# Recognizing a mixed surface on an actinomycete α/β hydrolase

How can a pair of helices hold a surface that offers both hydrocarbon and polar groups? On this AB hydrolase-1 domain-containing protein from Actinomycetota, alanines, leucines and a tryptophan lie among loops bearing hydroxyls and amides. Covering nonpolar surface releases water, but a polar group buried along with it needs a new partner.

Target: MATFVLVPGGWKGSWSFEAVVPLLERAGHAVHALTLTGLRPDDDNATVATANLDTHAEDVLRLLDRAHLTNATLVGHSYGGMVTAAAADRAGGRISRLVQLDAYVPRDGESCWSSTNERFREVFAAGAAATGYAVRPPDGGDPRRRPHPLASFLQTIRLTGTLAQVPRREFIYCSGWEDRTPFAELRTRLQADPKWQVHDLPTGHDAMHEAPEAVAALLLGECIADASTLRRQACH

Starting design, a 77-residue minibinder: MRETLREFKRQYREIKSRGYRVEDLNLSDDELEQLRELLEVFDEIFEEVLERDPDPENFELFLQSMLSLFDTYFRRR

The predicted pose of the binder on its target:
């Protein structure tokens, strides 16, 4: 049995994992899908305005403390990769596996803003123009999306702790997002790094919605586990 | 309201032009560069916000957001 902690991307909440959660639970695992501070339906504007990357890392750390988790698998989607990296760096060995699902994998001193592409920097700036503290979601997405705390996209990460000690680090690249992805160069960097395992999914960015069974299989280490044809046969 | 926003713009530009007192903060060269990049991002984003003449409530929250973010560089060292 593993314990999964799922951290959503920009503008999203725990609902973004709603198709994946039951697949992991049916496989006998505990699952905690988070809605970050400033993205909860009842959060007031002051909460949104003051939420930053440290705030979101503390959401994860508080869960680890409250649930007494000592061997968690952190999964970050998109922006959520900044959060899982920050939390893992502060978790003191309580994270056994980090999975960055089409997500930022920052180096010390990077932010979501500095790591993303120019298209998304324009989205962040345009989305923040009305209030100065919250980024309105792009048009055309799930209506459950909420304005995202701008400060969380801008805060630079400080990595001085335990992130480098996490024994299993994995990156899932969504190749169907193509020219919109900020992650193509990151994928190349991580493929060259023996401390990272890289997987590809031929989906758009929102893989938890588009291919929840494939995402769950990667999280469960089934069928796409590499070295044995018998394991591949068992995935079906 | 407009006088408050104009005074904030003046103070923001003054703080930016003075910078943080780097000697007083004991920041490394890397930390200084990170702070400079953050200030450049603020300049790009918040010029658009300030041009839109935000509501007083949004203006206060904008200030709280700025102060909260800047605090991450000073208090956690």
């Amino acid at each position: 049995m593993a314990t999964f902690v799922l951290v959503p991307g920009g503008w999203k909440g725990s609902w973004s994992f709603e198709a994946v959660v039951p697949l992991l639970e049916r496989a006998g695992h505990a699952v905690h899908a988070l809605t970050l501070t400033g993205l909860r339906p009842d959060d007031d504007n002051a909460t949104v305005a003051t939420a930053n990357l440290d705030t979101h890392a503390e959401d994860v750390l508080r869960l680890l403390d409250r649930a007494h988790l000592t061997n968690a698998t952190l999964v970050g989607h998109s922006y959520g990769g900044m959060v899982t990296a920050a939390a893992a760096d502060r978790a003191g060995g309580r994270i056994s596996r980090l999975v960055q699902l089409d997500a930022y994998v920052p180096r010390d001193g990077e932010s979501c803003w500095s790591s993303t592409n120019e298209r998304f920097r324009e989205v962040f700036a345009a989305g923040a123009a009305a209030t100065g503290y919250a980024v309105r979601p792009p048009d055309g997405g799930d209506p459950r999306r909420r304005p995202h705390p701008l400060a969380s996209f801008l805060q630079t990460i400080r990595l001085t702790g335990t992130l480098a000690q996490v024994p299993r680090r994995e990156f899932i690249y969504c190749s169907g997002w193509e020219d919109r992805t900020p992650f193509a160069e990151l994928r190349t960097r991580l493929q060259a790094d023996p401390k990272w395992q890289v997987h590809d999914l031929p989906t758009g960015h929102d893989a938890m919605h588009e291919a929840p069974e494939a995402v769950a299989a990667l999280l469960l280490g089934e069928c796409i586990a590499d070295a044995s044809t018998l394991r591949r046969q068992a995935c079906h | 309201m407009r006088e408050t926003l104009r005074e904030f713009k003046r103070q923001y530009r003054e703080i930016k032009s003075r910078g943080y007192r780097v000697e007083d903060l004991n920041l490394s060269d890397d930390e200084l560069e990170q702070l400079r990049e953050l200030l450049e991002v603020f300049d790009e984003i918040f010029e658009e916000v300030l041009e839109r003449d935000p509501d007083p409530e949004n203006f206060e929250l904008f200030l709280q957001s700025m102060l909260s973010l800047f605090d991450t560089y000073f208090r956690r060292r």

Every structure and outcome here is a computed prediction, with no measurement behind it. The binder meets the target through its helices 2 and 3. Each round makes one or more swaps in the template, the best design so far.

## The Leu154 patch and its rim

Round 1 introduces asparagine in place of Phe42 and glutamine in place of both Ser68 and Leu69, and predicted affinity falls. In the template, Phe42 and Leu69 both lie against target Leu154, while Ser68 meets target Thr50. The variant cannot be placed reliably on the target. Replacing hydrocarbon with amides plausibly spoils a nonpolar contact, though no swap is tested alone.

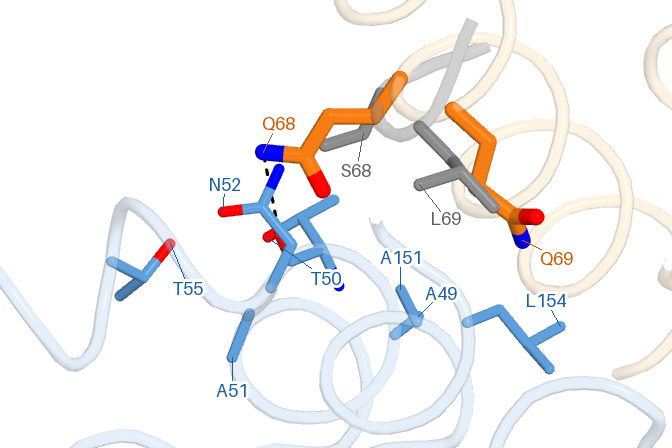
Glutamine in place of Ser68 and Leu69 near target Thr50, Ala151 and Leu154, with old side chains gray, new ones orange and target residues blue. These views use one predicted model apiece and draw its polar contacts as dashes; the discussion ignores those that don't recur across predictions.

Round 2 puts leucine in place of Glu44, and the variant is predicted to perform better against the target. The glutamate has no lasting partner, whereas leucine grazes target Trp113 and Ala125. So light a contact explains little, but removing a charge beside nonpolar surface may help. This design becomes the template.

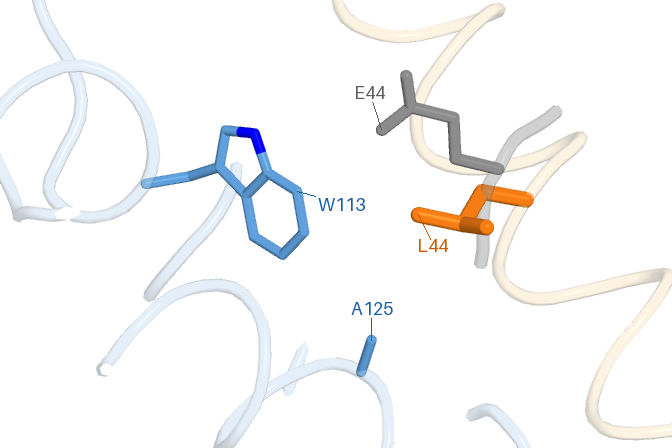
Leucine in place of Glu44, with target Trp113 and Ala125.

## Around the loop bearing Tyr133

Round 3 combines tyrosine in place of Val49, glutamate in place of Asn58 and valine in place of Leu61. The variant is expected to bind far less tightly. Position 49 shifts from target Ala129 to the next stretch of loop, Ala130 to Gly132. Glu58 gives up asparagine's hydrogen bond to target Tyr133, and the shorter Val61 no longer reaches target Ala46 or Ala49. Binder Tyr73 also loses its hydrogen bonds to target Thr156, so the damage looks widespread.

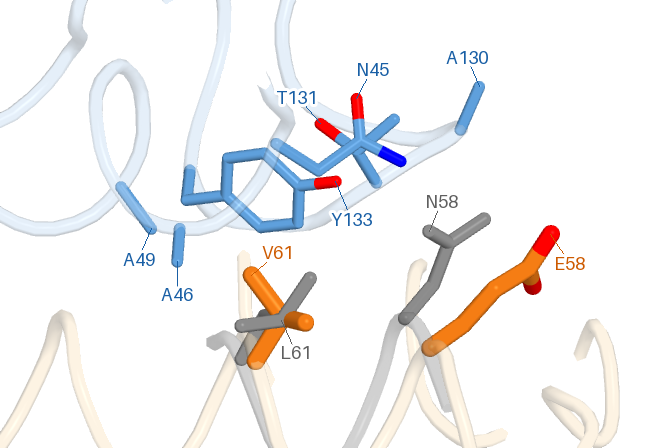
Valine in place of Leu61 and glutamate in place of Asn58, with target Asn45, Ala46, Ala49 and Tyr133.

In round 4, the binder bearing tyrosine in place of Leu61 underperforms the template in the prediction. The ring keeps leucine's partners, target Asn45, Ala46, Ala49 and Tyr133. However, binder Asn58 loses its hydrogen bond to Tyr133, and binder Tyr73 its bond to the target Thr156 backbone. In this template, the larger ring may be accommodated at their expense.

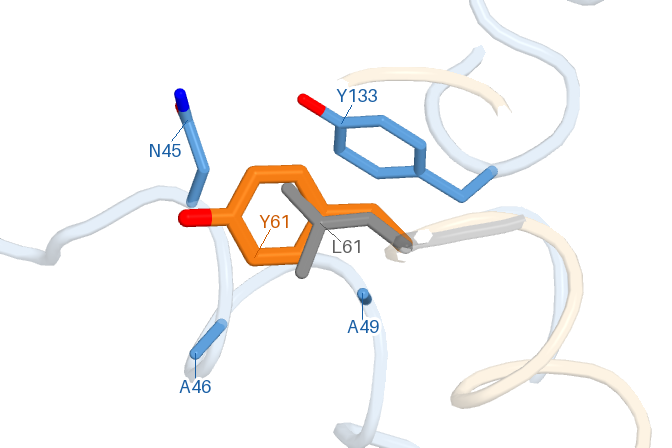
Tyrosine in place of Leu61, with target Asn45, Ala46, Ala49 and Tyr133.

Round 5 brings isoleucine in place of Val49 and histidine in place of both Arg52 and Arg76, for a computed loss in engagement. Ile49 moves from target Ala129 to Gly132. Neither histidine keeps a steady contact, where Arg52 rested on Ala129 and Arg76 brushed the surface near target Asp54. Binder Tyr73 again lets go of the target Thr156 backbone. The blame cannot be divided.

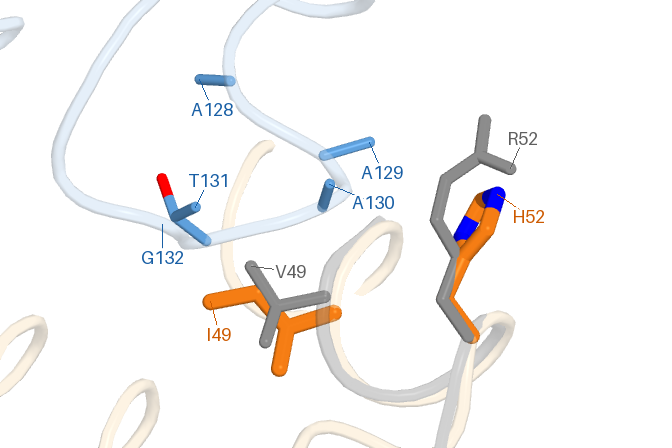
Isoleucine in place of Val49 and histidine in place of Arg52, with target Ala128 through Gly132.

Round 6 has methionine in place of Arg52, isoleucine in place of Leu61 and tyrosine in place of Arg76. Together they are predicted to destabilize binding greatly. Met52 keeps target Ala129 and adds Ala130, but binder Val49 loses Ala129, and Tyr76 finds no partner. Like valine, Ile61 misses target Ala46 and Ala49, suggesting that a side chain branched close to the backbone fits poorly here.

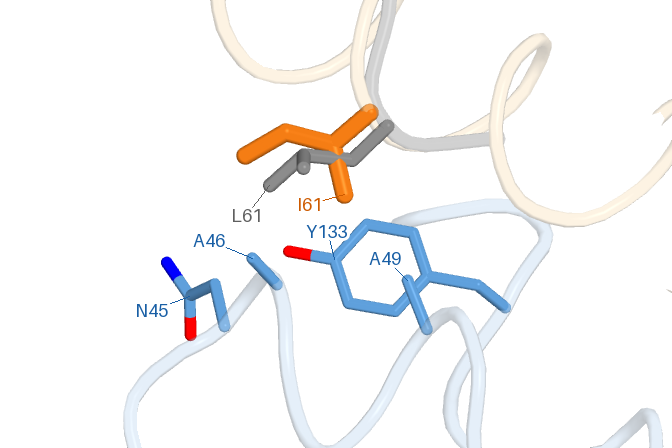
Isoleucine in place of Leu61, with target Asn45, Ala46, Ala49 and Tyr133.

## The surface facing helix 2

With round 7's tyrosine in place of Gln34, isoleucine in place of Thr72 and leucine in place of Arg76, modelled affinity drops. Tyr34 lies against target Ser114 and Thr156 but lacks glutamine's hydrogen bond to the latter. Ile72 settles on target Gln155, Leu76 only skims target Arg158, and binder Tyr73 loses its bond to the Thr156 backbone. Added packing seems a poor exchange for these polar links.

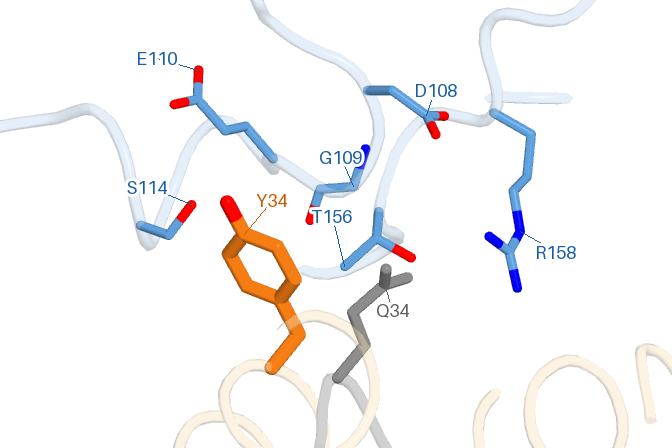
Tyrosine in place of Gln34, with target Gly109, Ser114 and Thr156.

Round 8 tests arginine in place of Val49, and the variant is predicted to fare worse against the target. Arginine leaves target Ala129 and hydrogen-bonds to the Ala130 backbone, while binder Asn58 and Tyr73 each lose a hydrogen bond. Tyrosine, isoleucine and arginine all abandon Ala129, which suggests that valine's small size suits this spot.

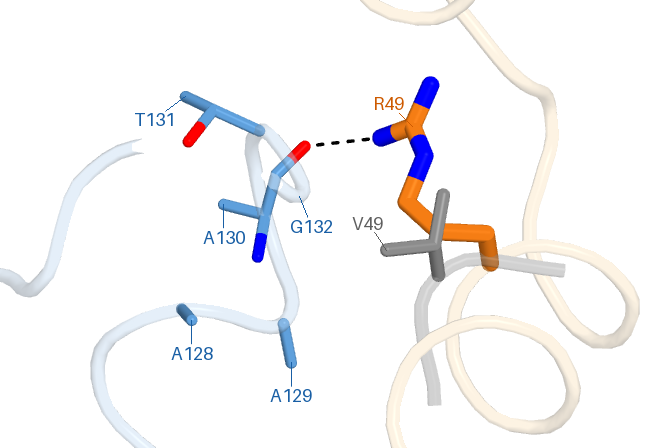
Arginine in place of Val49, with target Ala129, Ala130 and their loop neighbours.

Round 9 uses serine in place of both Gln34 and Leu69, with tyrosine in place of Glu48. The variant is expected to bind less tightly. Ser34 trades the bond to target Thr156 for one to the Gly109 backbone, and Ser69 keeps target Ala151 but not Gln155. Tyr48 spreads over target Ala125, Ala126 and Ala129, which glutamate only brushed, and binder Ser68 gains hydrogen bonds. These gains apparently fail to offset the losses, which include binder Asn58's bond to target Tyr133.

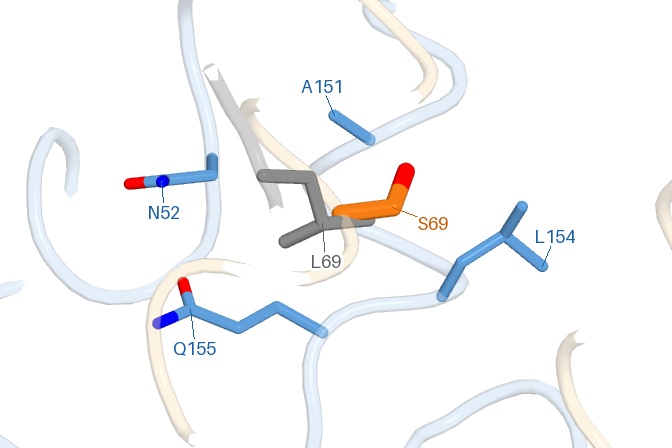
Serine in place of Leu69, with target Ala151, Leu154 and Gln155.

In round 10, a binder bearing threonine in place of Gln34, tryptophan in place of Leu38 and phenylalanine in place of Val41 trails the template in the prediction. Phe41 extends valine's contact with target Trp113 and Leu154 to Phe124, Ala125 and Leu150. Trp38 hydrogen-bonds to the backbone of Leu154, the residue leucine rested against. Yet Thr34 makes no hydrogen bond to target Thr156, binder Ile45 leaves target Leu150, and binder Glu31 loses its salt bridge to target Arg158. The large rings may displace their neighbours.

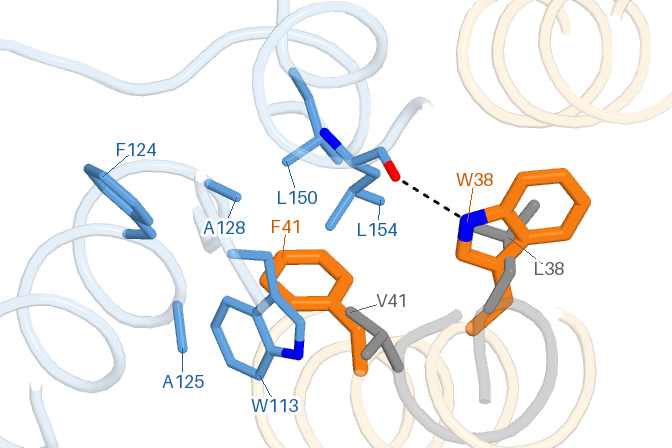
Phenylalanine in place of Val41 and tryptophan in place of Leu38, with target Trp113, Phe124, Leu150 and Leu154.

Round 11 places tyrosine in place of Phe42, and the computed result is improved engagement. Both rings sit against target Leu154, so the contacts do not explain the gain. Tyrosine does preserve the aromatic surface that asparagine lacked in round 1. This variant is the new template.

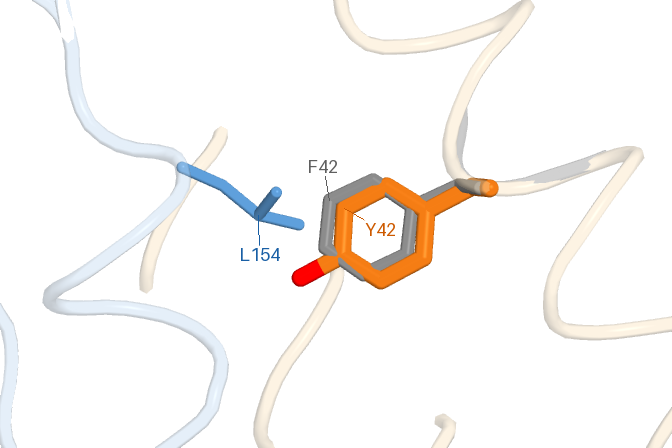
Tyrosine in place of Phe42, with target Leu154.

## The polar margins and the helix 3 face

Round 12 tries tyrosine in place of Arg76 on its own, and the swap is predicted to be neutral for binding. Neither residue holds a steady contact in this setting. The template stays, and round 6's large loss more likely stems from its other swaps.

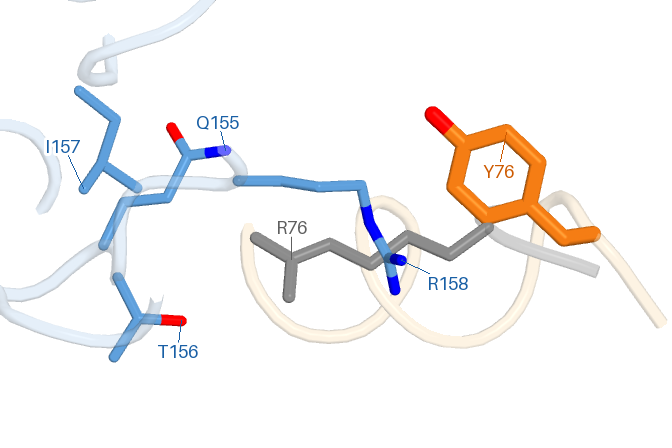
Tyrosine in place of Arg76, with target Gln155, Thr156 and Arg158.

With aspartate in place of Glu31 in round 13, predicted affinity holds steady. Either acid only brushes target Arg158, so shortening the side chain probably costs little. The template keeps glutamate.

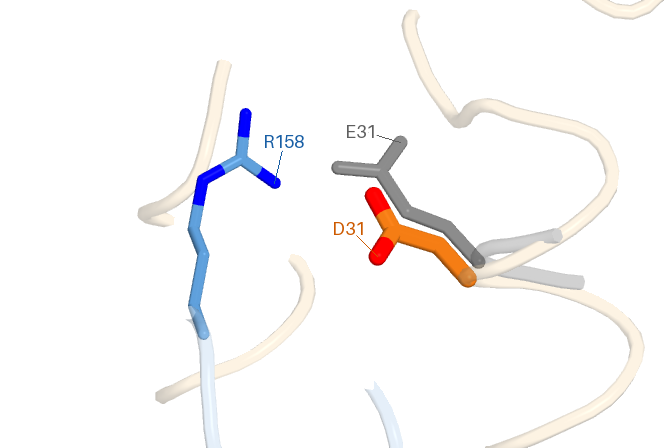
Aspartate in place of Glu31, with target Arg158.

Round 14's variant, with arginine in place of Gln34, is predicted to perform worse against the target. Arginine lies along target Gly109 and Thr156 without hydrogen-bonding to the threonine, and binder Ile45 slips off target Ala128. Every replacement at position 34 loses that bond, and this single swap is the best evidence that glutamine's amide matters.

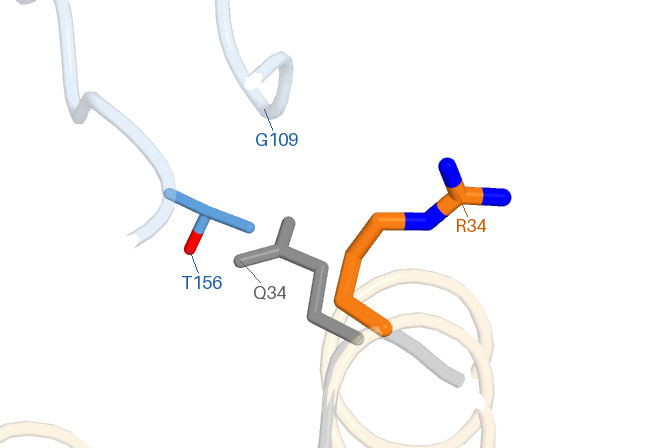
Arginine in place of Gln34, with target Gly109 and Thr156.

Round 15 has leucine in place of Ser68, and the variant is expected to bind about as tightly as the template. Leucine rests on target Thr50, which serine only grazes. The fuller contact brings no evident benefit, and serine stays.

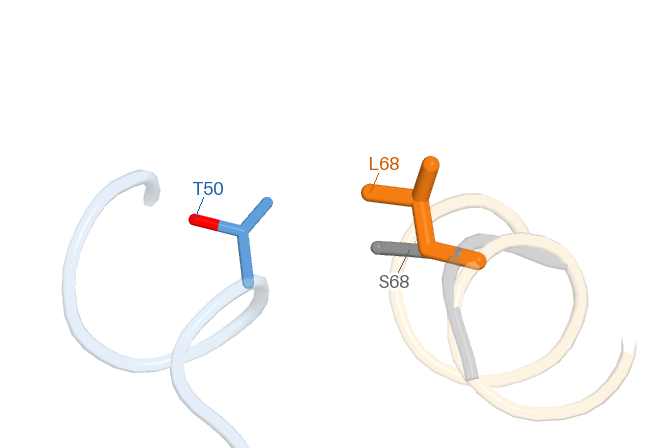
Leucine in place of Ser68, with target Thr50.

In round 16, the binder bearing isoleucine in place of Leu38, lysine in place of Arg52 and tyrosine in place of Leu61 outperforms the template in the prediction. Ile38 eases away from target Leu154, Lys52 leaves target Ala129, and Tyr61 keeps leucine's partners. Elsewhere, binder Tyr42 gains target Leu150, binder Ile45 moves from target Ala128 to Gly132, and the binder Ser68 backbone hydrogen-bonds to target Asn52. Binder Asn58 loses its bond to target Tyr133, as in round 4, so that bond is not indispensable. Since Tyr61 alone was unfavorable in an earlier template, the gain may reflect a collective adjustment, and no swap can claim it. All three are kept.

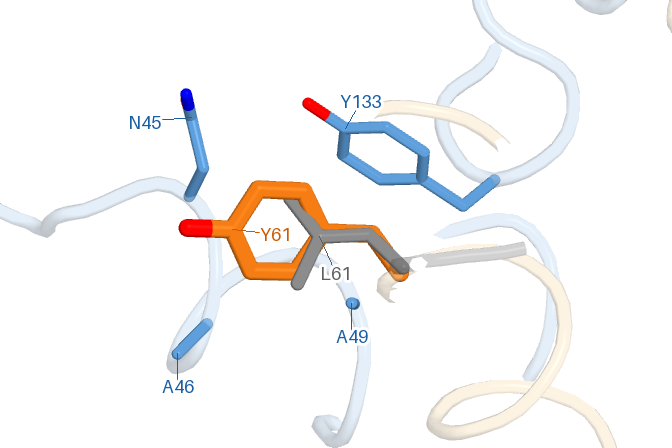
Tyrosine in place of Leu61, with target Asn45, Ala46, Ala49 and Tyr133.

## The whole interface

The round 16 design is the best overall. It carries Ile38, Tyr42, Leu44, Lys52 and Tyr61, and is predicted to bind far better than the starting design, with a confidently modelled interface.

Final design: MRETLREFKRQYREIKSRGYRVEDLNLSDDELEQLREILEVYDLIFEEVLEKDPDPENFEYFLQSMLSLFDTYFRRR

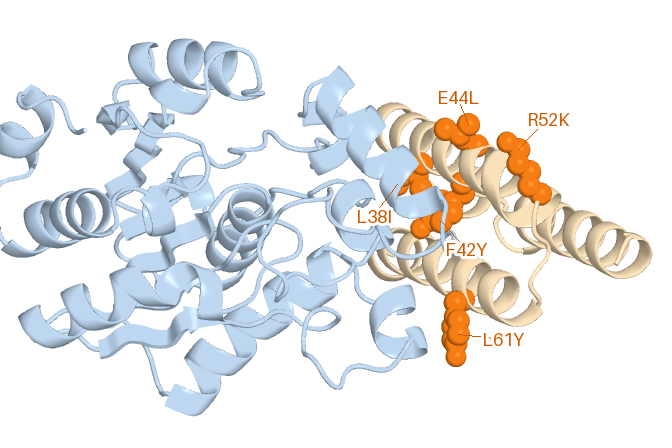
The final complex, with the target pale blue, the binder pale orange and side chains that differ from the start as orange spheres.

The predictions favor a largely nonpolar core of binder Val41, Tyr42, Ile45 and Leu69 over target Trp113, Leu150, Ala151 and Leu154. They prefer tyrosine to phenylalanine at binder position 42, and leucine to glutamate at 44. Small Val49 suits target Ala129, while position 61 appears to need leucine or, in the right company, tyrosine to span target Ala46, Ala49 and Tyr133. Polar links flank the core: binder Gln34 and Tyr73 hydrogen-bond to target Thr156, and binder Ser65 to the target Ala49 backbone.

Binder positions 31, 68 and 76 tolerate the single swaps tried, although Arg76 ends up close to the like charge of target Arg158. The predictions disfavor replacing Gln34 or enlarging Val49. Less certainly, since these swaps come in groups, they disfavor valine or isoleucine at 61, small or amide-bearing polar residues at 42 and 69, and bulky rings at 38 and 41.